# Reading an antibody interface on methylmalonyl-CoA mutase, one mutant at a time

The surface covered here is a helix edge with exposed polar and greasy side chains, flanked by loops rich in acidic residues, with a few basic ones close by. It belongs to methylmalonyl-CoA mutase, and the binder is an antibody Fv, a VH paired with a VL. Everything below is computed, not measured: structures and rankings alike come from a model's own judgement of the interface, and whether any of these designs binds in reality is unknown.

Target sequence: MERKRKLRVLVAKPGLDGHDRGARVIARGLRDAGFEVIYTGVHQTPEQIVNAAIQEDVDLVGLSCLSGAHLHLFSEVVRQLRAGGAGDITVIGGGIIPEEDIPRLKKAGIKHVFLPGTPIVEIVDWTLKNVRPDSRSGSPGKKAG

Starting VH and VL: VH: QVQLVQSGAEVKKPGSSVKVSCKASGGTIYDSYISWVRQAPGQGLEWMGWIYQYRGYINYAQKFQGRVIITADESSNTAYMELNSLKSEDTAVYYCAKGATRRRSGRRPSPFDPFEIWGQGTMVTVSS VL: DIVLTQTPLSLPVSLGDQASISCRSSQSLVFYNGDNLLHWYLQKPGQSPKLLIYKASNRYSGVPDRFSGSGSGTDFTLKISRVEAEDLGVYFCSQKYSYTATTFGAGTKLELK

Residues are numbered sequentially along each chain as shown. In the starting model, VH Arg55 forms salt bridges with target Asp57 and Asp88, and VH Tyr57 also reaches Asp88. VH Arg108 pairs with Asp57. VH Pro111 and Phe112 pack around target Ile54, joined by VL Phe31, Tyr32 and Tyr99 along the helix. This design is the first baseline.

1. What happens when Y57L and Q53W enter CDR-H2 of the VH together? The mutant is predicted to bind far more weakly. Tyr57 packed on target Gly85, Ala86 and Asp88 and hydrogen-bonded to Asp88; Leu57 keeps only Gly85. Trp53 finds Pro140, where Gln53 had no steady partner. The pose shifts, and VL Tyr97 loses its hydrogen bond to Glu47. Leucine cannot hydrogen-bond to Asp88 through its side chain, which may contribute, though the pair is not separated.

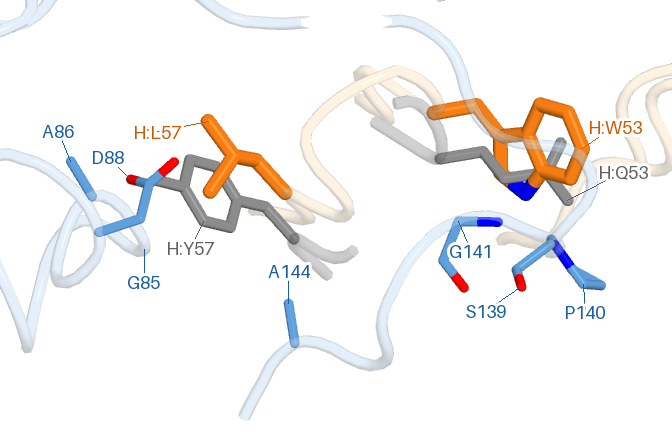
VH Y57L and Q53W, with the old side chains in gray, the new ones in orange and target residues, including Gly85, Ala86, Asp88 and Pro140, in blue. Throughout, dashed lines are the polar contacts of just the one model drawn; the text counts only contacts that most of the models share.

2. Can VH Arg107, in CDR-H3, give way to glycine? With R107G, the modelled interface deteriorates. Neither residue makes a steady contact with the target, and the one recorded change is a gain: VH Tyr52 now hydrogen-bonds to Asp57. The contacts leave the loss unexplained.

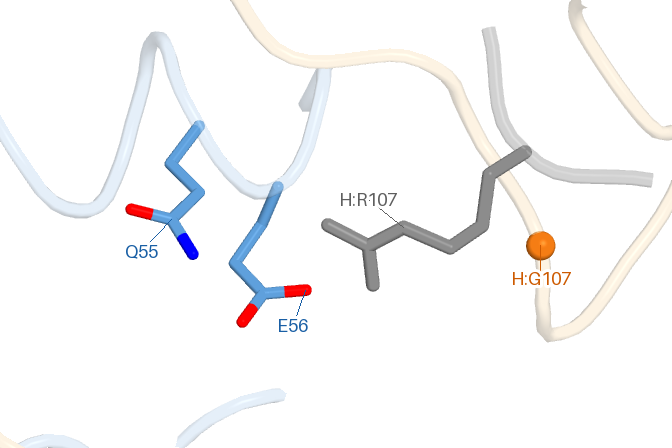
VH R107G, shown with target Gln55 and Glu56.

3. How does the baseline take Y54H in CDR-H2 of the VH alongside F31T in CDR-L1 of the VL? Badly: a large predicted loss. Tyr54 only grazed the target, and His54 has no steady contact. VL Phe31 packed on Asn51 and Gln55; Thr31 keeps Gln55, adding a hydrogen bond, but leaves Asn51. As the pose shifts, VH Arg55 loses its salt bridge with Asp57 and VH Tyr57 its hydrogen bond to Asp88. The lost charge pairing may explain part of the drop, but neither substitution can be singled out.

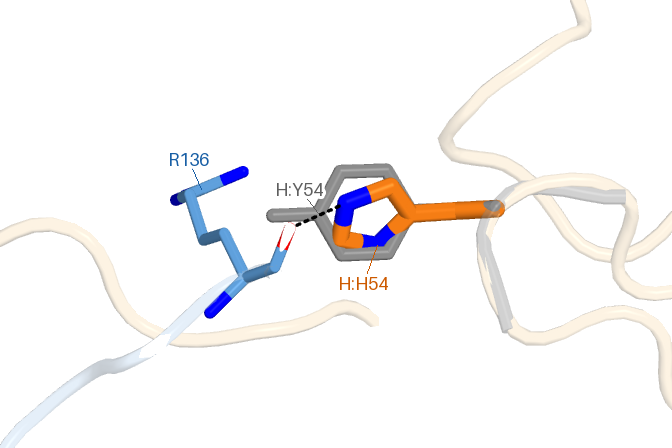
VH Y54H, with the old binder laid onto the new pose, near target Arg136.

4. What if VH position 107 turns acidic, as R107D, while T100S trims CDR-L3 of the VL? This mutant is predicted to weaken binding. Position 107 still touches nothing steadily, and VL Ser100 gives up a marginal contact with Gly84. The pose moves: VL Tyr32 trades Asn51 for Glu56, VL Tyr99 gains Val50, and VL Tyr97 loses its hydrogen bond to Glu47. That lost polar contact may matter, but the two substitutions remain entangled.

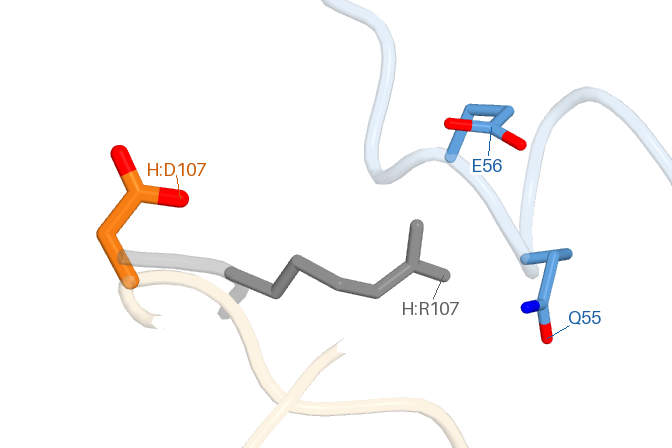
VH R107D, shown with target Gln55 and Glu56.

5. Does the hydroxyl of VH Tyr30, in CDR-H1, matter? Y30F removes it and little else, and the result is a predicted loss. Neither side chain has a steady target contact, although the pose shifts. Nothing in the contacts accounts for the drop.

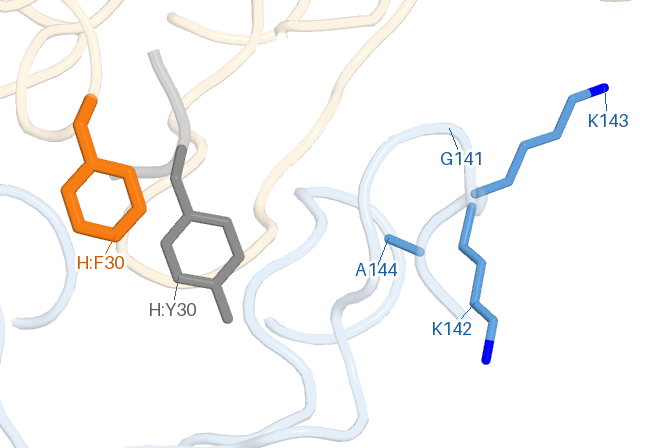
VH Y30F, shown with target Gly141, Lys142, Lys143 and Ala144.

6. Could two greasy residues side by side, Q53W and Y54L, suit CDR-H2 of the VH? The predicted loss is large. The model no longer settles on a placement it trusts, so there are no new contacts to interpret. In the baseline, Gln53 had no steady contact and Tyr54 only skimmed Asp134, Arg136 and Ser137. Swapping polar side chains for greasy ones beside charged residues may be a poor match.

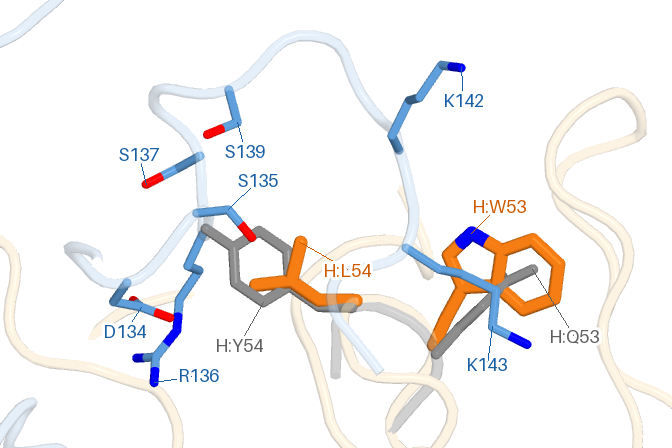
VH Y54L and Q53W, with the mutant laid onto the earlier design's pose, near target Asp134, Ser135, Arg136 and Ser137.

7. Can histidine stand in for two aromatics at once, F112H in CDR-H3 of the VH and Y32H in CDR-L1 of the VL? The predicted ranking hardly moves, so the baseline stays. His112 packs only on Gln55, with a backbone hydrogen bond there, giving up Asn51 and Ile54. VL His32 keeps the hydrogen bond to Glu56 and packs on Glu56 and Thr40. The pose shifts, and VH Arg108 gains a salt bridge with Asp59, which may offset the thinner packing.

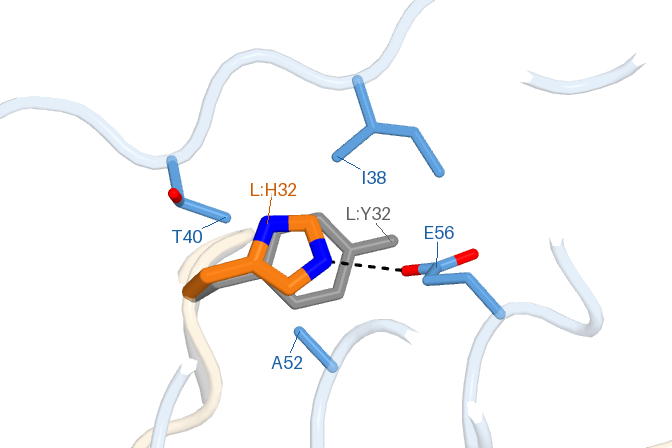
VL Y32H, with the old binder laid onto the new pose, near target Ile38, Thr40, Ala52 and Glu56.

8. What do R107E in CDR-H3 of the VH and Y99F in CDR-L3 of the VL do together? The modelled interface improves, and both substitutions are carried into a new baseline. Glu107 still has no steady contact. VL Phe99 packs on Ile54 and Gly84 just as Tyr99 did, and VH Tyr52 gains a hydrogen bond to Asp57. Phenylalanine, lacking the hydroxyl, may sit more comfortably against greasy Ile54, but the pair cannot be untangled.

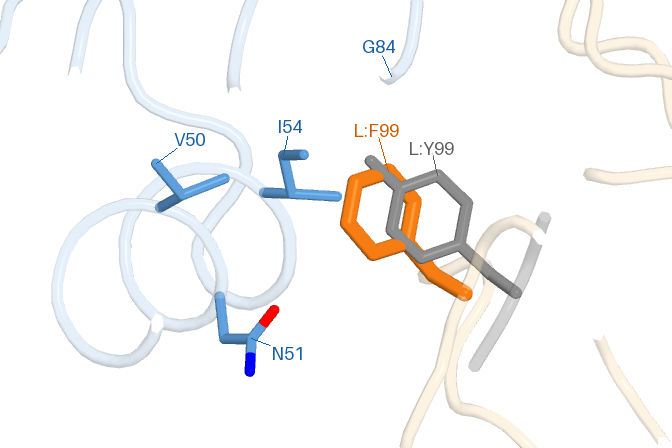
VL Y99F, shown with target Val50, Asn51, Ile54 and Gly84.

9. Is any greasy side chain good enough at VH position 112? F112L tests leucine there, and the predicted loss is large. Phe112 packs on Asn51, Ile54 and Gln55; with Leu112 the model finds no placement it trusts. Leucine is greasy but has no aromatic ring, and that may be what is missed.

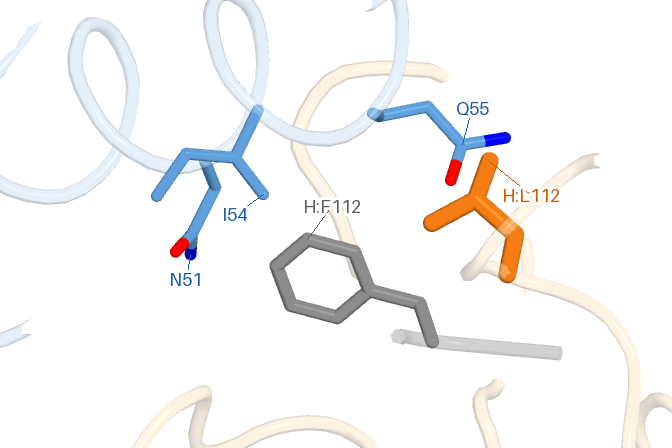
VH F112L, with the mutant laid onto the earlier design's pose, near target Asn51, Ile54 and Gln55.

10. Can a small polar residue replace VH Tyr57? Y57N leaves predicted binding about level, and the baseline is kept. Asn57 drops the packing on Ala86 and Asp88 but holds Gly85, hydrogen-bonds to that residue's backbone, and keeps the hydrogen bond to Asp88. Its polar contacts may make up for the lost bulk.

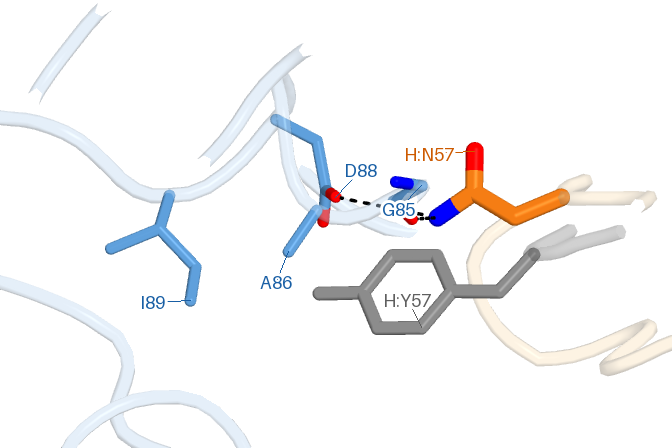
VH Y57N, shown with target Gly85, Ala86, Asp88 and Ile89.

11. How much do two VH tyrosines contribute when Y30S and Y54L remove both? Little overall, by this prediction: the ranking is essentially unchanged. Ser30, like Tyr30, has no steady contact. Tyr54 packs on Ser135 and Arg136 in this baseline, whereas Leu54 merely brushes Asp134 and Arg136. The pose shifts, and the contacts do not show what compensates.

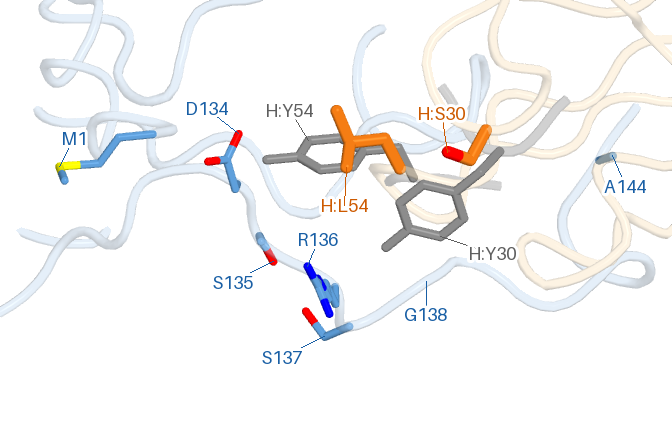
VH Y54L and Y30S, shown with target Asp134, Ser135, Arg136 and Ser137 among others.

12. Does stiffening CDR-H3 with G106P help the VH? It makes no real difference to the prediction, so Gly106 stays. Glycine made only a slight contact with Arg8; Pro106 packs on Glu36 instead. A nonpolar ring against a charged side chain may add little.

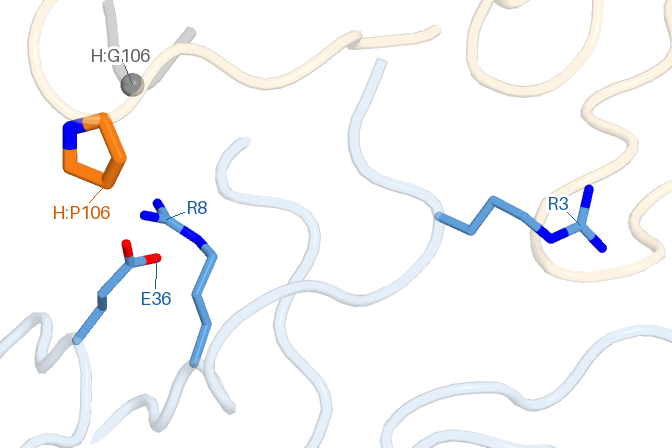
VH G106P, shown with target Arg3, Arg8 and Glu36.

13. Would a charge work at VL position 31, in CDR-L1? F31E is predicted to weaken binding severely. Phe31 packs on Asn51 and Gln55, and with Glu31 the model has no placement it trusts. The substitution replaces an aromatic ring with a negative charge on a surface already rich in acids, so repulsion is a plausible cause.

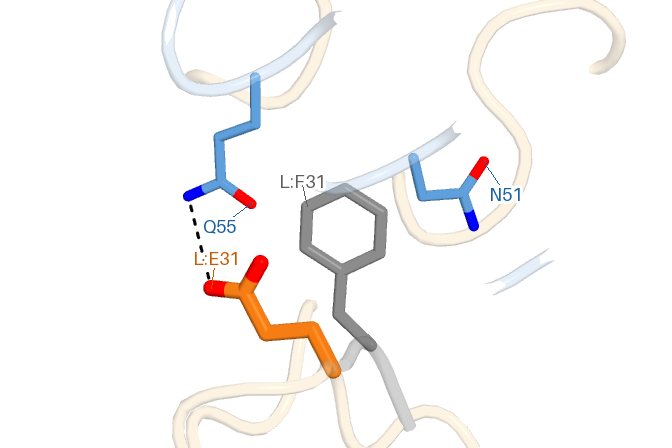
VL F31E, shown with target Asn51 and Gln55.

14. What if CDR-H2 of the VH swaps two tyrosines for charges, Y52D and Y54K? There is a plain predicted loss. Tyr52 hydrogen-bonds to Asp57, and Asp52 has no steady contact. Tyr54 packs on Ser135 and Arg136, while Lys54 only skims Gly138. The pose shifts, and VH Arg55 loses its hydrogen bond to the backbone of Val58. Each new charge faces a like charge, Asp57 or Arg136, which may push the loop away.

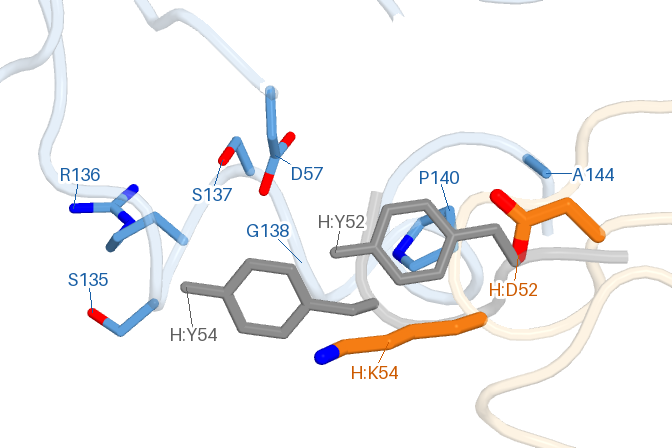
VH Y54K and Y52D, shown with target Asp57, Ser135, Arg136 and Gly138 among others.

15. And a positive charge at VH position 57? Y57R is predicted to strengthen binding, and it joins R107E and VL Y99F in the new baseline. Arg57 keeps the packing on Gly85, Ala86 and Asp88 and turns the hydrogen bond to Asp88 into a salt bridge. VH Tyr30 gains a hydrogen bond to Arg136, and Tyr54 gains one to the backbone of Pro133, while VH Arg108 loses a salt bridge with Glu36. Opposite charges meeting at Asp88 are the likeliest reason.

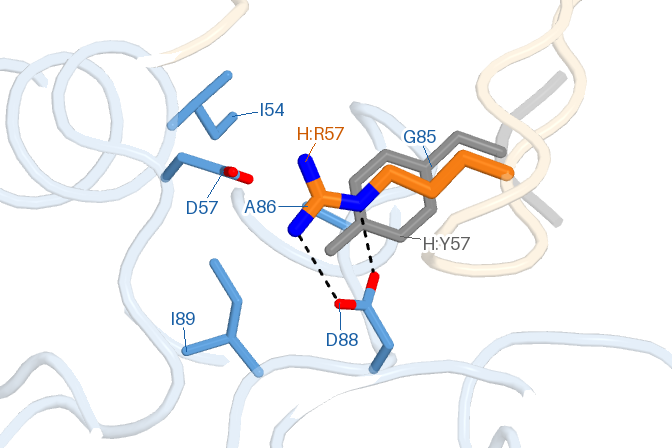
VH Y57R, shown with target Ile54, Asp57, Gly85, Ala86, Asp88 and Ile89.

16. Are VH Asn59 and Arg108 both needed? N59S and R108Q together leave the predicted ranking about where it was, and neither is adopted. Ser59 loses the hydrogen bond to the backbone of Gly84. Gln108 still packs on Arg8, Glu56 and Asp57 but gives up the salt bridge with Asp57. It also ends a crowding of like charges with Arg5, which may balance the account.

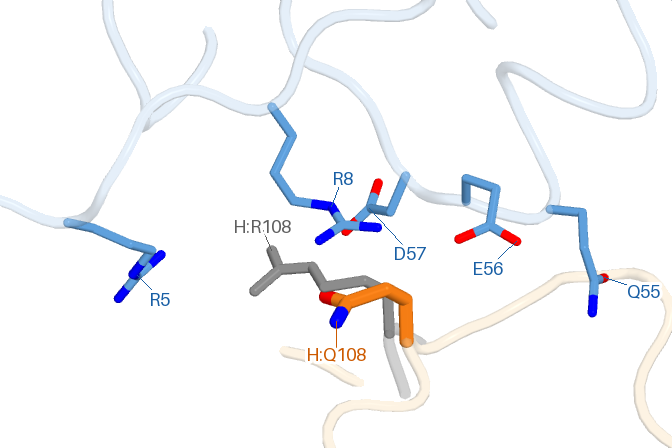
VH R108Q, shown with target Arg5, Arg8, Gln55, Glu56 and Asp57.

17. Can R57Q and F112Y refine the VH further? The predicted loss is large. Gln57 keeps the packing and a hydrogen bond to Asp88, but not the salt bridge. Tyr112 keeps all of Phe112's packing and adds a hydrogen bond to Asn51. Elsewhere, VH Arg108 loses its salt bridge with Asp57. Two lost charge pairs may explain much of this, though the substitutions are not tested apart.

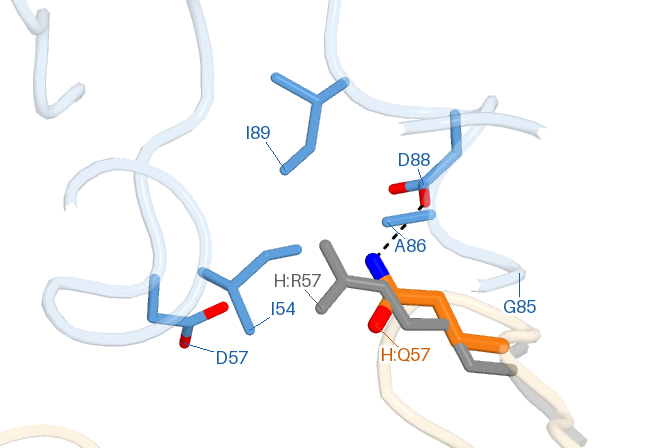
VH R57Q, shown with target Ile54, Asp57, Gly85, Ala86, Asp88 and Ile89.

The best design is therefore the start plus VH Y57R, VH R107E and VL Y99F, and it is predicted to bind far better than the starting design.

Final VH and VL: VH: QVQLVQSGAEVKKPGSSVKVSCKASGGTIYDSYISWVRQAPGQGLEWMGWIYQYRGRINYAQKFQGRVIITADESSNTAYMELNSLKSEDTAVYYCAKGATRRRSGERPSPFDPFEIWGQGTMVTVSS VL: DIVLTQTPLSLPVSLGDQASISCRSSQSLVFYNGDNLLHWYLQKPGQSPKLLIYKASNRYSGVPDRFSGSGSGTDFTLKISRVEAEDLGVYFCSQKYSFTATTFGAGTKLELK

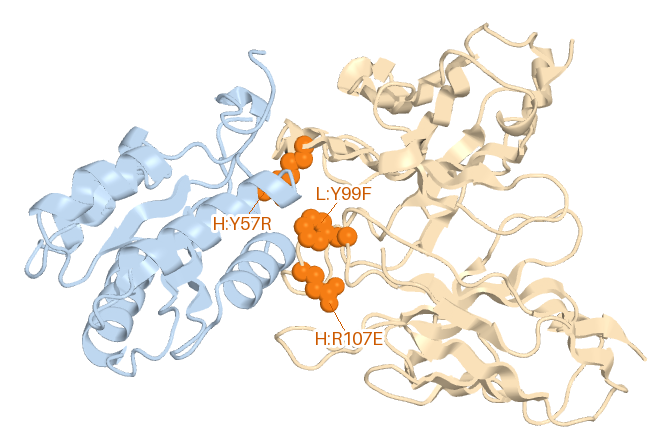
The whole final complex, with the target in pale blue, the binder in pale orange and the side chains that differ from the start as orange spheres.

What does this target want from a binder? Above all, the predictions favor positive charge facing its acidic loops. VH Arg55 reaches Asp57, Asp59 and Asp88 in the final model, though it was never varied. At VH position 57, arginine ranks best, asparagine matches tyrosine, and leucine and glutamine appear only in pairs that fail. VH Arg108 pairs with Asp57, yet glutamine is tolerated there alongside N59S.

Around Ile54 and the helix, the predictions favor aromatic rings. VH position 112 wants phenylalanine: leucine fails alone, while histidine holds level and tyrosine falls, each in a pair. VL position 31 also favors phenylalanine, since glutamate fails alone. Phenylalanine at VL position 99 looks suitable, but it arrived with R107E. At VH position 107, glycine is worse and glutamate belongs to an improved pair, for reasons the contacts do not show.

What to avoid is negative charge against the acidic surface, and probably tryptophan at VH position 53, present in two poor pairs. Tyrosines at VH positions 52 and 54 are safer than the aspartate and lysine tried together, though leucine at 54 is tolerated alongside Y30S.